The surface that the nanobody covers is a patchwork of strands, loops and helix, with exposed aromatic side chains among polar and charged ones. It belongs to an Imm33 domain-containing immunity protein from Burkholderiales. All structures and binding outcomes here are computed predictions, not laboratory measurements.

Target sequence: MTSLTCVATEVITTRQKPVGYAYRTAPATPTDSGWRFLSGSESEKYMNQPTHYITCVLADFALEHPDVVPLLDHPAGSAFERADASEAFEAVPLE

Starting nanobody: EVQLVESGGGVVQPGGSLRLSCVASRIRVYGNLVAWYRQTPGNQRDWLATINFRGKKTYADSVKGRFTVSRDNAKNTVYLQMNSLRPEDTALYYCRDVILDYWGQGTLVTVSS

Predicted starting complex, target first:
């Protein structure tokens, strides 16, 4: 079984911030799920640094962040946002 | 494999305009973070503009008001519209997928004084 990957910002993986924005793009490789996860608090300057993006195994990421699990069956082109970890995710346009 | 190919460079007079294109293959430009950079000999690549996964556009102060980044998802292409060009804009221009850290090979822009 091939493990799918996702990409999350370093503030989520290392500083353990909750996910506040999630979107799914087309897979870049056969193992890429297309999922991308951000805290929602990253500055534009932070986001412009490639070293701030961490590739994770999607299943492992979902165990650490179970609140994203309901999102994962949505297709490429989907995006979701919430104001903080106590809120439900709401669908938003992906542009 | 993932490729980004820049085009649209050339020679233009000061005050002129050019539109650069960055065509992606094996990835989609929608929902990604694509940035434009430029480089002159002996210097590091300078960031110019980014269009992020939400479509938000940000610019370096040196080009704000003159350059516009945009995305056409149907053509899988990111553009850099460059207006009011100056001789100091002469450089090799690159696009980059920031999240995956892939670079194009560059397209040369020369603004003759």
């Amino acid at each position: 079984m091939t493990s799918l990957t996702c990409v999350a910002t370093e503030v989520i993986t290392t500083r353990q911030k909750p996910v506040g924005y999630a979107y799914r793009t087309a897979p870049a490789t056969p193992t890429d799920s297309g999922w991308r996860f951000l805290s929602g608090s990253e500055s534009e300057k932070y986001m412009n640094q490639p070293t701030h993006y961490i590739t994770c195994v999607l299943a492992d990421f979902a165990l650490e962040h179970p609140d994203v699990v309901p999102l994962l069956d949505h297709p490429a082109g989907s995006a979701f946002e919430r104001a903080d970890a106590s809120e439900a995710f709401e669908a938003v346009p992906l542009e | 494999e993932v490729q980004l190919v820049e085009s649209g460079g050339g020679v233009v007079q000061p005050g002129g305009s050019l539109r650069l294109s960055c065509v992606a293959s094996r990835i989609r430009v929608y929902g990604n973070l694509v940035a434009w950079y430029r480089q002159t000999p002996g210097n590091q690549r300078d960031w110019l503009a980014t269009i992020n996964f939400r479509g938000k556009k940000t610019y370096a102060d040196s080009v704000k008001g003159r350059f516009t980044v945009s995305r056409d998802n149907a053509k899988n292409t990111v553009y850099l519209q460059m207006n009011s060009l100056r001789p100091e804009d002469t450089a090799l221009y690159y696009c980059r997928d920031v999240i995956l850290d892939y670079w194009g090979q560059g397209t040369l822009v020369t603004v003759s004084s």

Residues are numbered sequentially along each chain, not by an antibody scheme. Every mutation is in the nanobody, and each mutant is made from and compared with the template, the best design so far.

What happens when Phe53→Leu in CDR2 is paired with Ile99→Leu in CDR3? The mutant is predicted to impair binding severely. In the template, Phe53 nestles among the target's Tyr21, Tyr23, Leu38 and Met47, while Ile99 meets its Val7 and Tyr53. The mutant cannot be placed reliably. Losing an aromatic ring from that hydrophobic cluster is a plausible cause, but either mutation could be responsible.

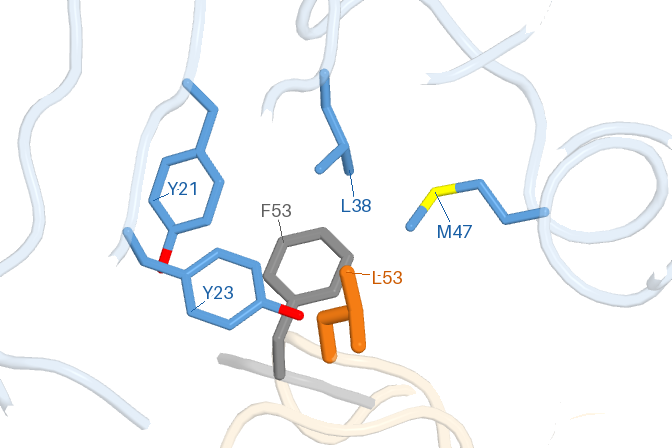
Phe53→Leu beside target Tyr21, Tyr23, Leu38 and Met47, with the old side chain gray, the new one orange and target residues blue. Dashes in these pictures mark polar contacts in a single prediction; a bond that most other predictions lack is treated as absent in the text.

How does Leu33→Ile in CDR1 fare? The modelled interaction gets stronger, and this mutant becomes the template. Both side chains rest against the target's Met47. Isoleucine branches closer to the backbone and may fit better, though the contacts show no difference.

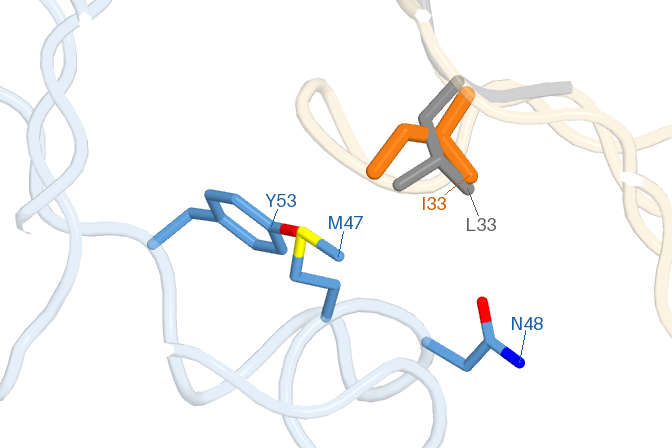
Leu33→Ile with target Met47, Asn48 and Tyr53.

What about Arg54→Asn in CDR2 together with Asp101→Leu in CDR3? The pair underperforms badly in silico. Arg54 lies along the target's Tyr21 and forms a salt bridge with its Glu81, and Asp101 touches its Pro50. Asparagine lacks arginine's reach and charge, but with two mutations and no dependable model of the complex, the cause stays open.

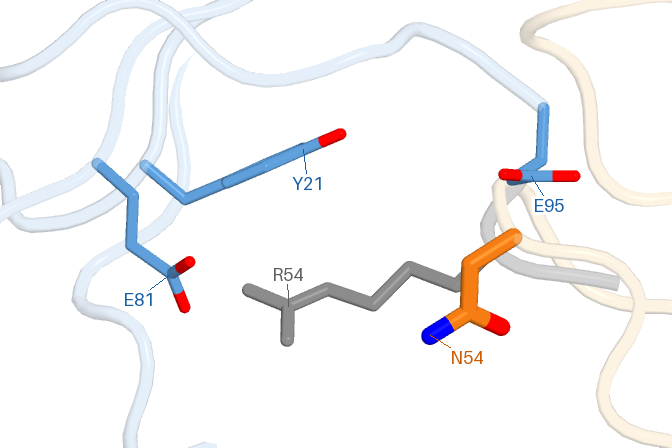
Arg54→Asn, laid onto the earlier design's pose, with target Tyr21, Glu81 and Glu95.

What does Gly31→Arg in CDR1 do? The modelled interaction gets far weaker. Glycine's backbone hydrogen-bonds to the target's Tyr23, whereas the mutant finds no convincing docking position. So close an approach probably leaves no room for a long side chain.

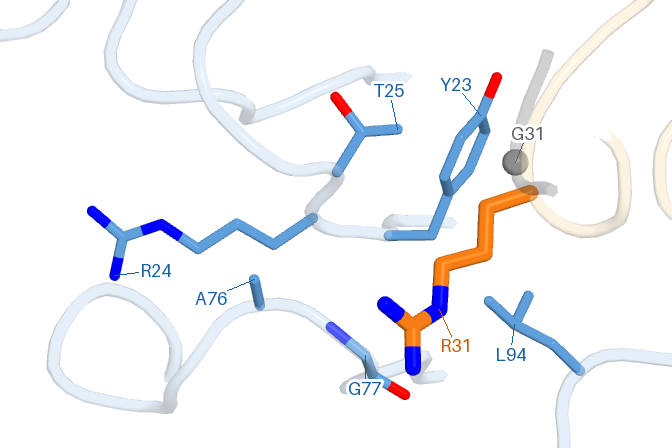
Gly31→Arg with target Tyr23, Arg24, Thr25 and Leu94.

How does Asn52→Gly in CDR2 compare? It underperforms in silico. Asparagine hydrogen-bonds to the target's Glu44, while glycine makes no lasting contact. Nanobody Thr58 gains a hydrogen bond to target Asn48, but Tyr30 loses its backbone bond to target Thr25 and Arg54 leaves target Tyr21. These scattered changes suggest that removing the side chain unsettles the loops.

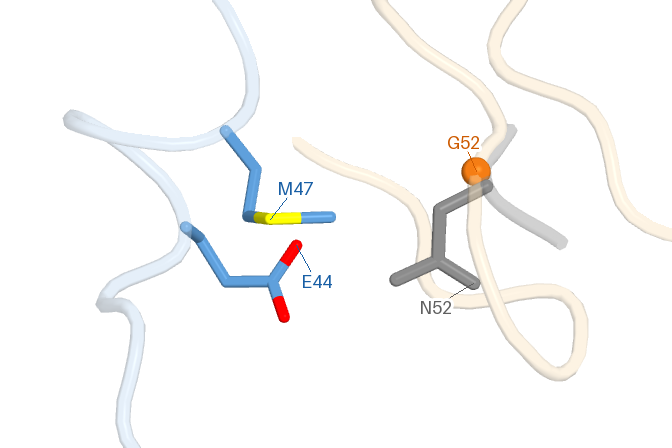
Asn52→Gly with target Glu44 and Met47.

What follows from Tyr30→Asn in CDR1? It is predicted to improve binding and is carried forward. Tyrosine touches the target's Thr25 and Leu94, with a backbone hydrogen bond to Thr25; asparagine instead sits against the target's Glu95. A smaller polar residue may suit this spot near the end of the target chain, although the contacts alone do not explain the gain.

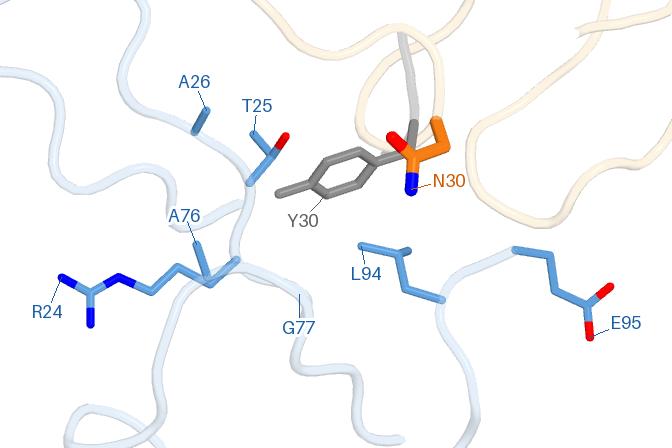
Tyr30→Asn with target Thr25, Leu94 and Glu95.

How does Asn52→His turn out? Predicted binding is essentially unchanged, so the template stays. Histidine trades the hydrogen bond to target Glu44 for contact with Glu44 and Met47, while nanobody Ile99 slips off target Val7. That hydrogen bond thus seems replaceable.

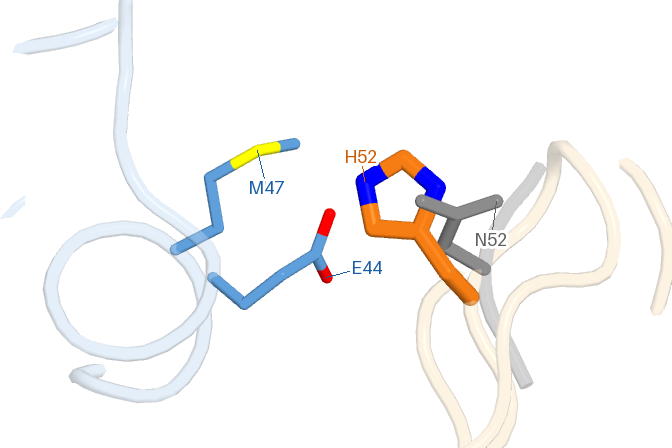
Asn52→His with target Glu44 and Met47.

What comes of combining Thr50→Ser and Asn52→Asp in CDR2? The mutant outperforms in silico and becomes the template. Thr50 only grazes the target's Asn48, whereas serine hydrogen-bonds to it. Asp52 gives up the bond to target Glu44 and just brushes Met47, and nanobody Arg54 loses its salt bridge to target Glu81. The serine bond may outweigh these losses, but neither mutation is tested alone.

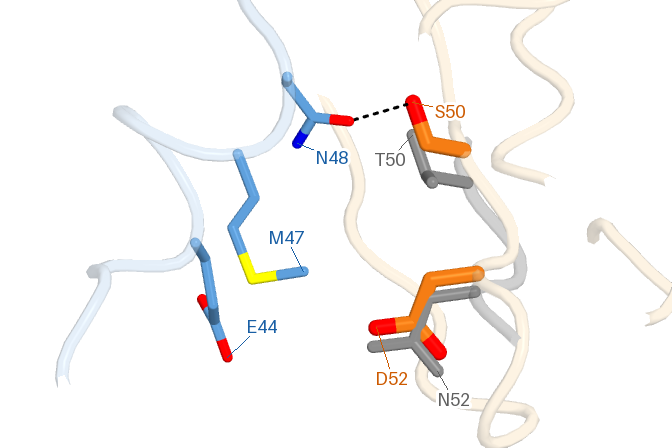
Thr50→Ser and Asn52→Asp with target Glu44, Met47 and Asn48.

What is the effect of Val98→Tyr in CDR3? The modelled interaction gets weaker. Tyrosine keeps valine's contacts with the target's Asn48 and Pro50 and also reaches its Tyr53. Nanobody Ile33 shifts from target Met47 to Tyr53, Trp47 meets target Asn48, and the Arg54 salt bridge returns, but Arg26 leaves target Ala28 and Asp101 leaves Pro50. The bulky ring seems to push its neighbours into a poorer arrangement.

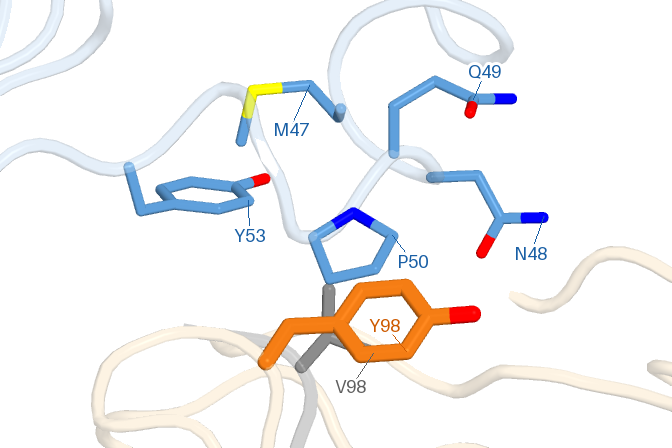
Val98→Tyr with target Met47, Asn48, Pro50 and Tyr53.

Where does Asp101→Tyr lead? It is predicted to impair binding. Tyrosine still touches the target's Pro50 and even adds a hydrogen bond to its backbone. The contacts do not explain the decline, though a large hydrophobic side chain may sit poorly here.

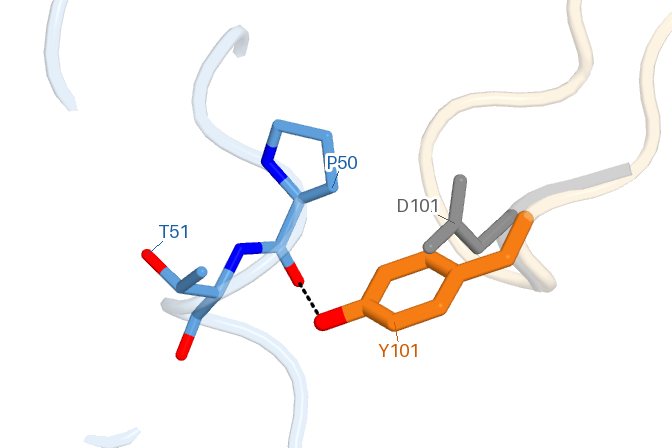
Asp101→Tyr with target Pro50 and Thr51.

How does Val98→Thr perform? It is about level in silico and is not kept. Threonine has nearly valine's shape and meets the same target residues, Asn48 and Pro50. Taken with the tyrosine result, this suggests that size matters more here than polarity.

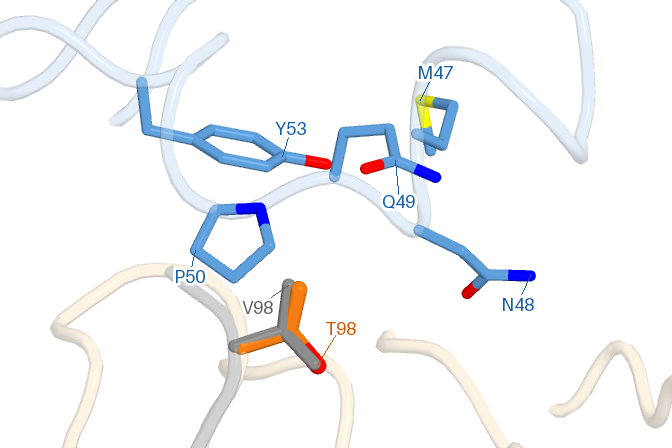
Val98→Thr with target Asn48 and Pro50.

What happens with Leu100→Gln in CDR3? The modelled interaction holds steady, and the template stands. Leucine only skims the target's Val7, Ala28 and Arg36, while glutamine settles against Ala28 and hydrogen-bonds to Arg36. The new bond may merely repay the cost of taking polar groups out of water.

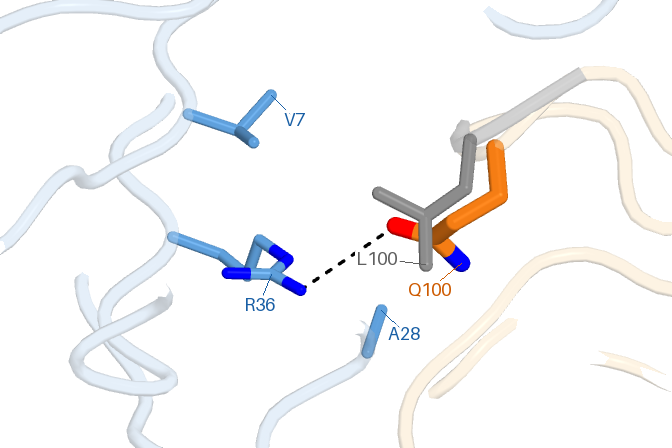
Leu100→Gln with target Val7, Ala28 and Arg36.

And with Leu100→Lys? Predicted binding is sharply impaired. Lysine also reaches the target's Ala28 but makes no bond to Arg36, and nanobody Arg26 loses its own contact with Ala28. Since neutral leucine and glutamine are both tolerated, repulsion between lysine and the target's Arg36 is a likely reason.

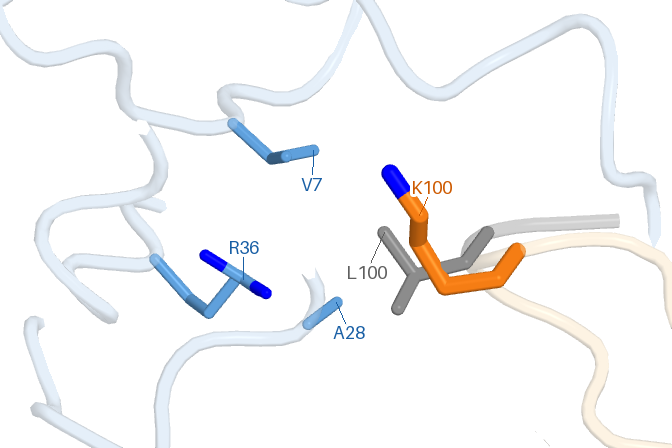
Leu100→Lys with target Val7, Ala28 and Arg36.

What does Ser50→Arg bring? It underperforms by a wide margin in silico. Arginine keeps a hydrogen bond to the target's Asn48 and adds a salt bridge to its Glu44, yet distant nanobody Arg26 comes away from target Ala28. Fitting a long side chain where serine suffices may shift the whole nanobody.

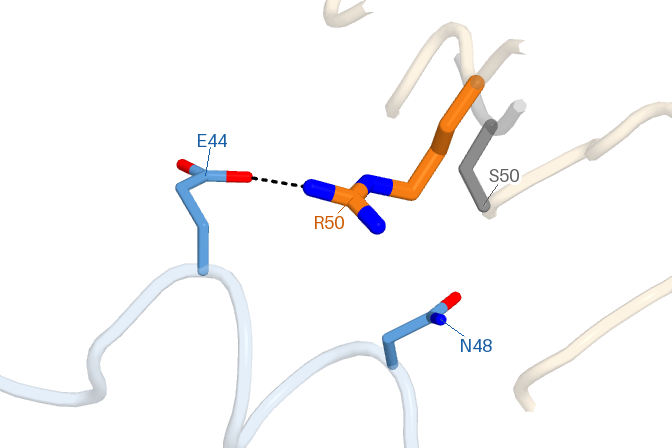
Ser50→Arg with target Glu44 and Asn48.

How do Ile33→Asn and Ser50→Thr fare together? The modelled interaction gets weaker. Asn33 replaces isoleucine's nonpolar contact with target Met47 with hydrogen bonds to the Met47 backbone and target Tyr53. Thr50 keeps the bond to target Asn48 and sits snugly against it, and the Arg54 salt bridge returns. Lost hydrophobic contact could be the cost, but the two mutations cannot be separated.

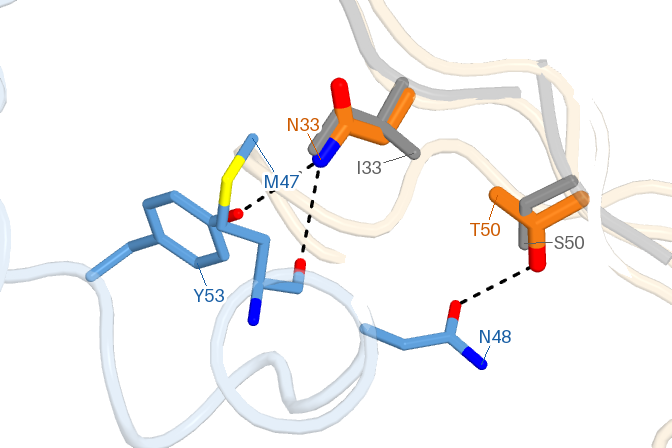
Ile33→Asn and Ser50→Thr with target Met47, Asn48 and Tyr53.

What results from Arg54→Lys with Asp101→Ser? Predicted binding stays about the same, so neither is adopted. Lysine lies along the target's Tyr21, as arginine does, and restores the salt bridge to its Glu81, while serine loses aspartate's contact with target Pro50. Both mutations may be harmless, or their effects may cancel.

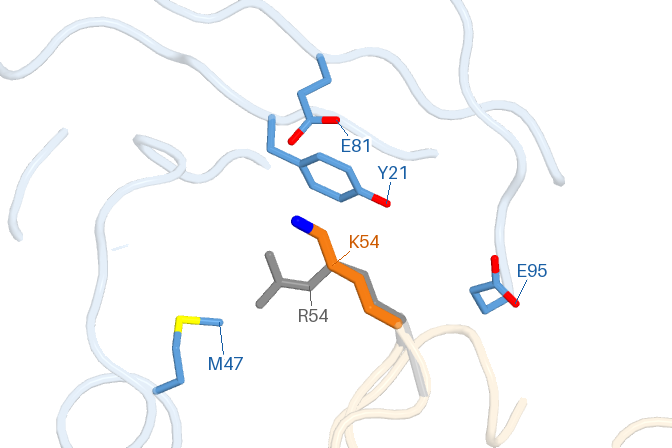
Arg54→Lys with target Tyr21, Met47, Glu81 and Glu95.

The best design overall carries Tyr30→Asn, Leu33→Ile, Thr50→Ser and Asn52→Asp. It far outperforms the starting nanobody in silico, and its interface is predicted with confidence.

Final nanobody: EVQLVESGGGVVQPGGSLRLSCVASRIRVNGNIVAWYRQTPGNQRDWLASIDFRGKKTYADSVKGRFTVSRDNAKNTVYLQMNSLRPEDTALYYCRDVILDYWGQGTLVTVSS

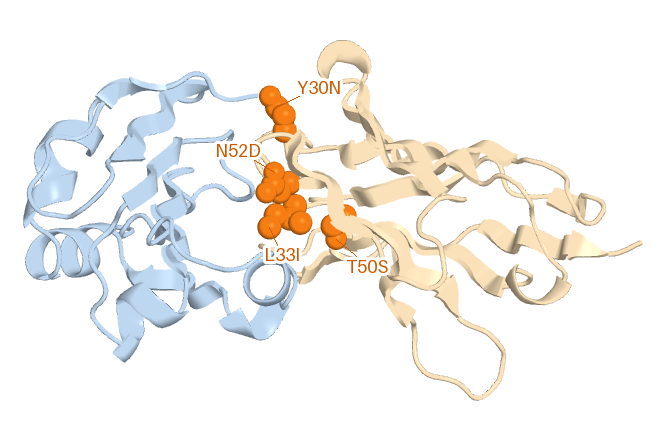
The final complex, with the target pale blue, the nanobody pale orange and side chains that differ from the start as orange spheres.

The predictions favor a binder that covers the target's hydrophobic patch of Tyr21, Tyr23, Leu38 and Met47. Nanobody Phe53 and Ile33 do this, with Gly31 bringing the backbone close to Tyr23. Around that patch they favor modest side chains: asparagine at nanobody position 30 beside target Glu95, serine at 50 (tested with Asp52) for target Asn48, and valine or threonine at 98 against target Asn48 and Pro50. Nanobody Ile99 covers target Tyr53, and framework Arg71 and Asn73 hydrogen-bond to the backbone of target Glu95. A long, positive residue at nanobody position 54 appears to suit target Tyr21, though its salt bridge to Glu81 seems optional.

The predictions disfavor arginine at nanobody positions 31 and 50, tyrosine at 98 and 101, glycine at 52, and lysine at 100, near the target's Arg36. On this surface, an added hydrogen bond or salt bridge often brings no predicted gain, and side chains that fit the available space appear to matter more.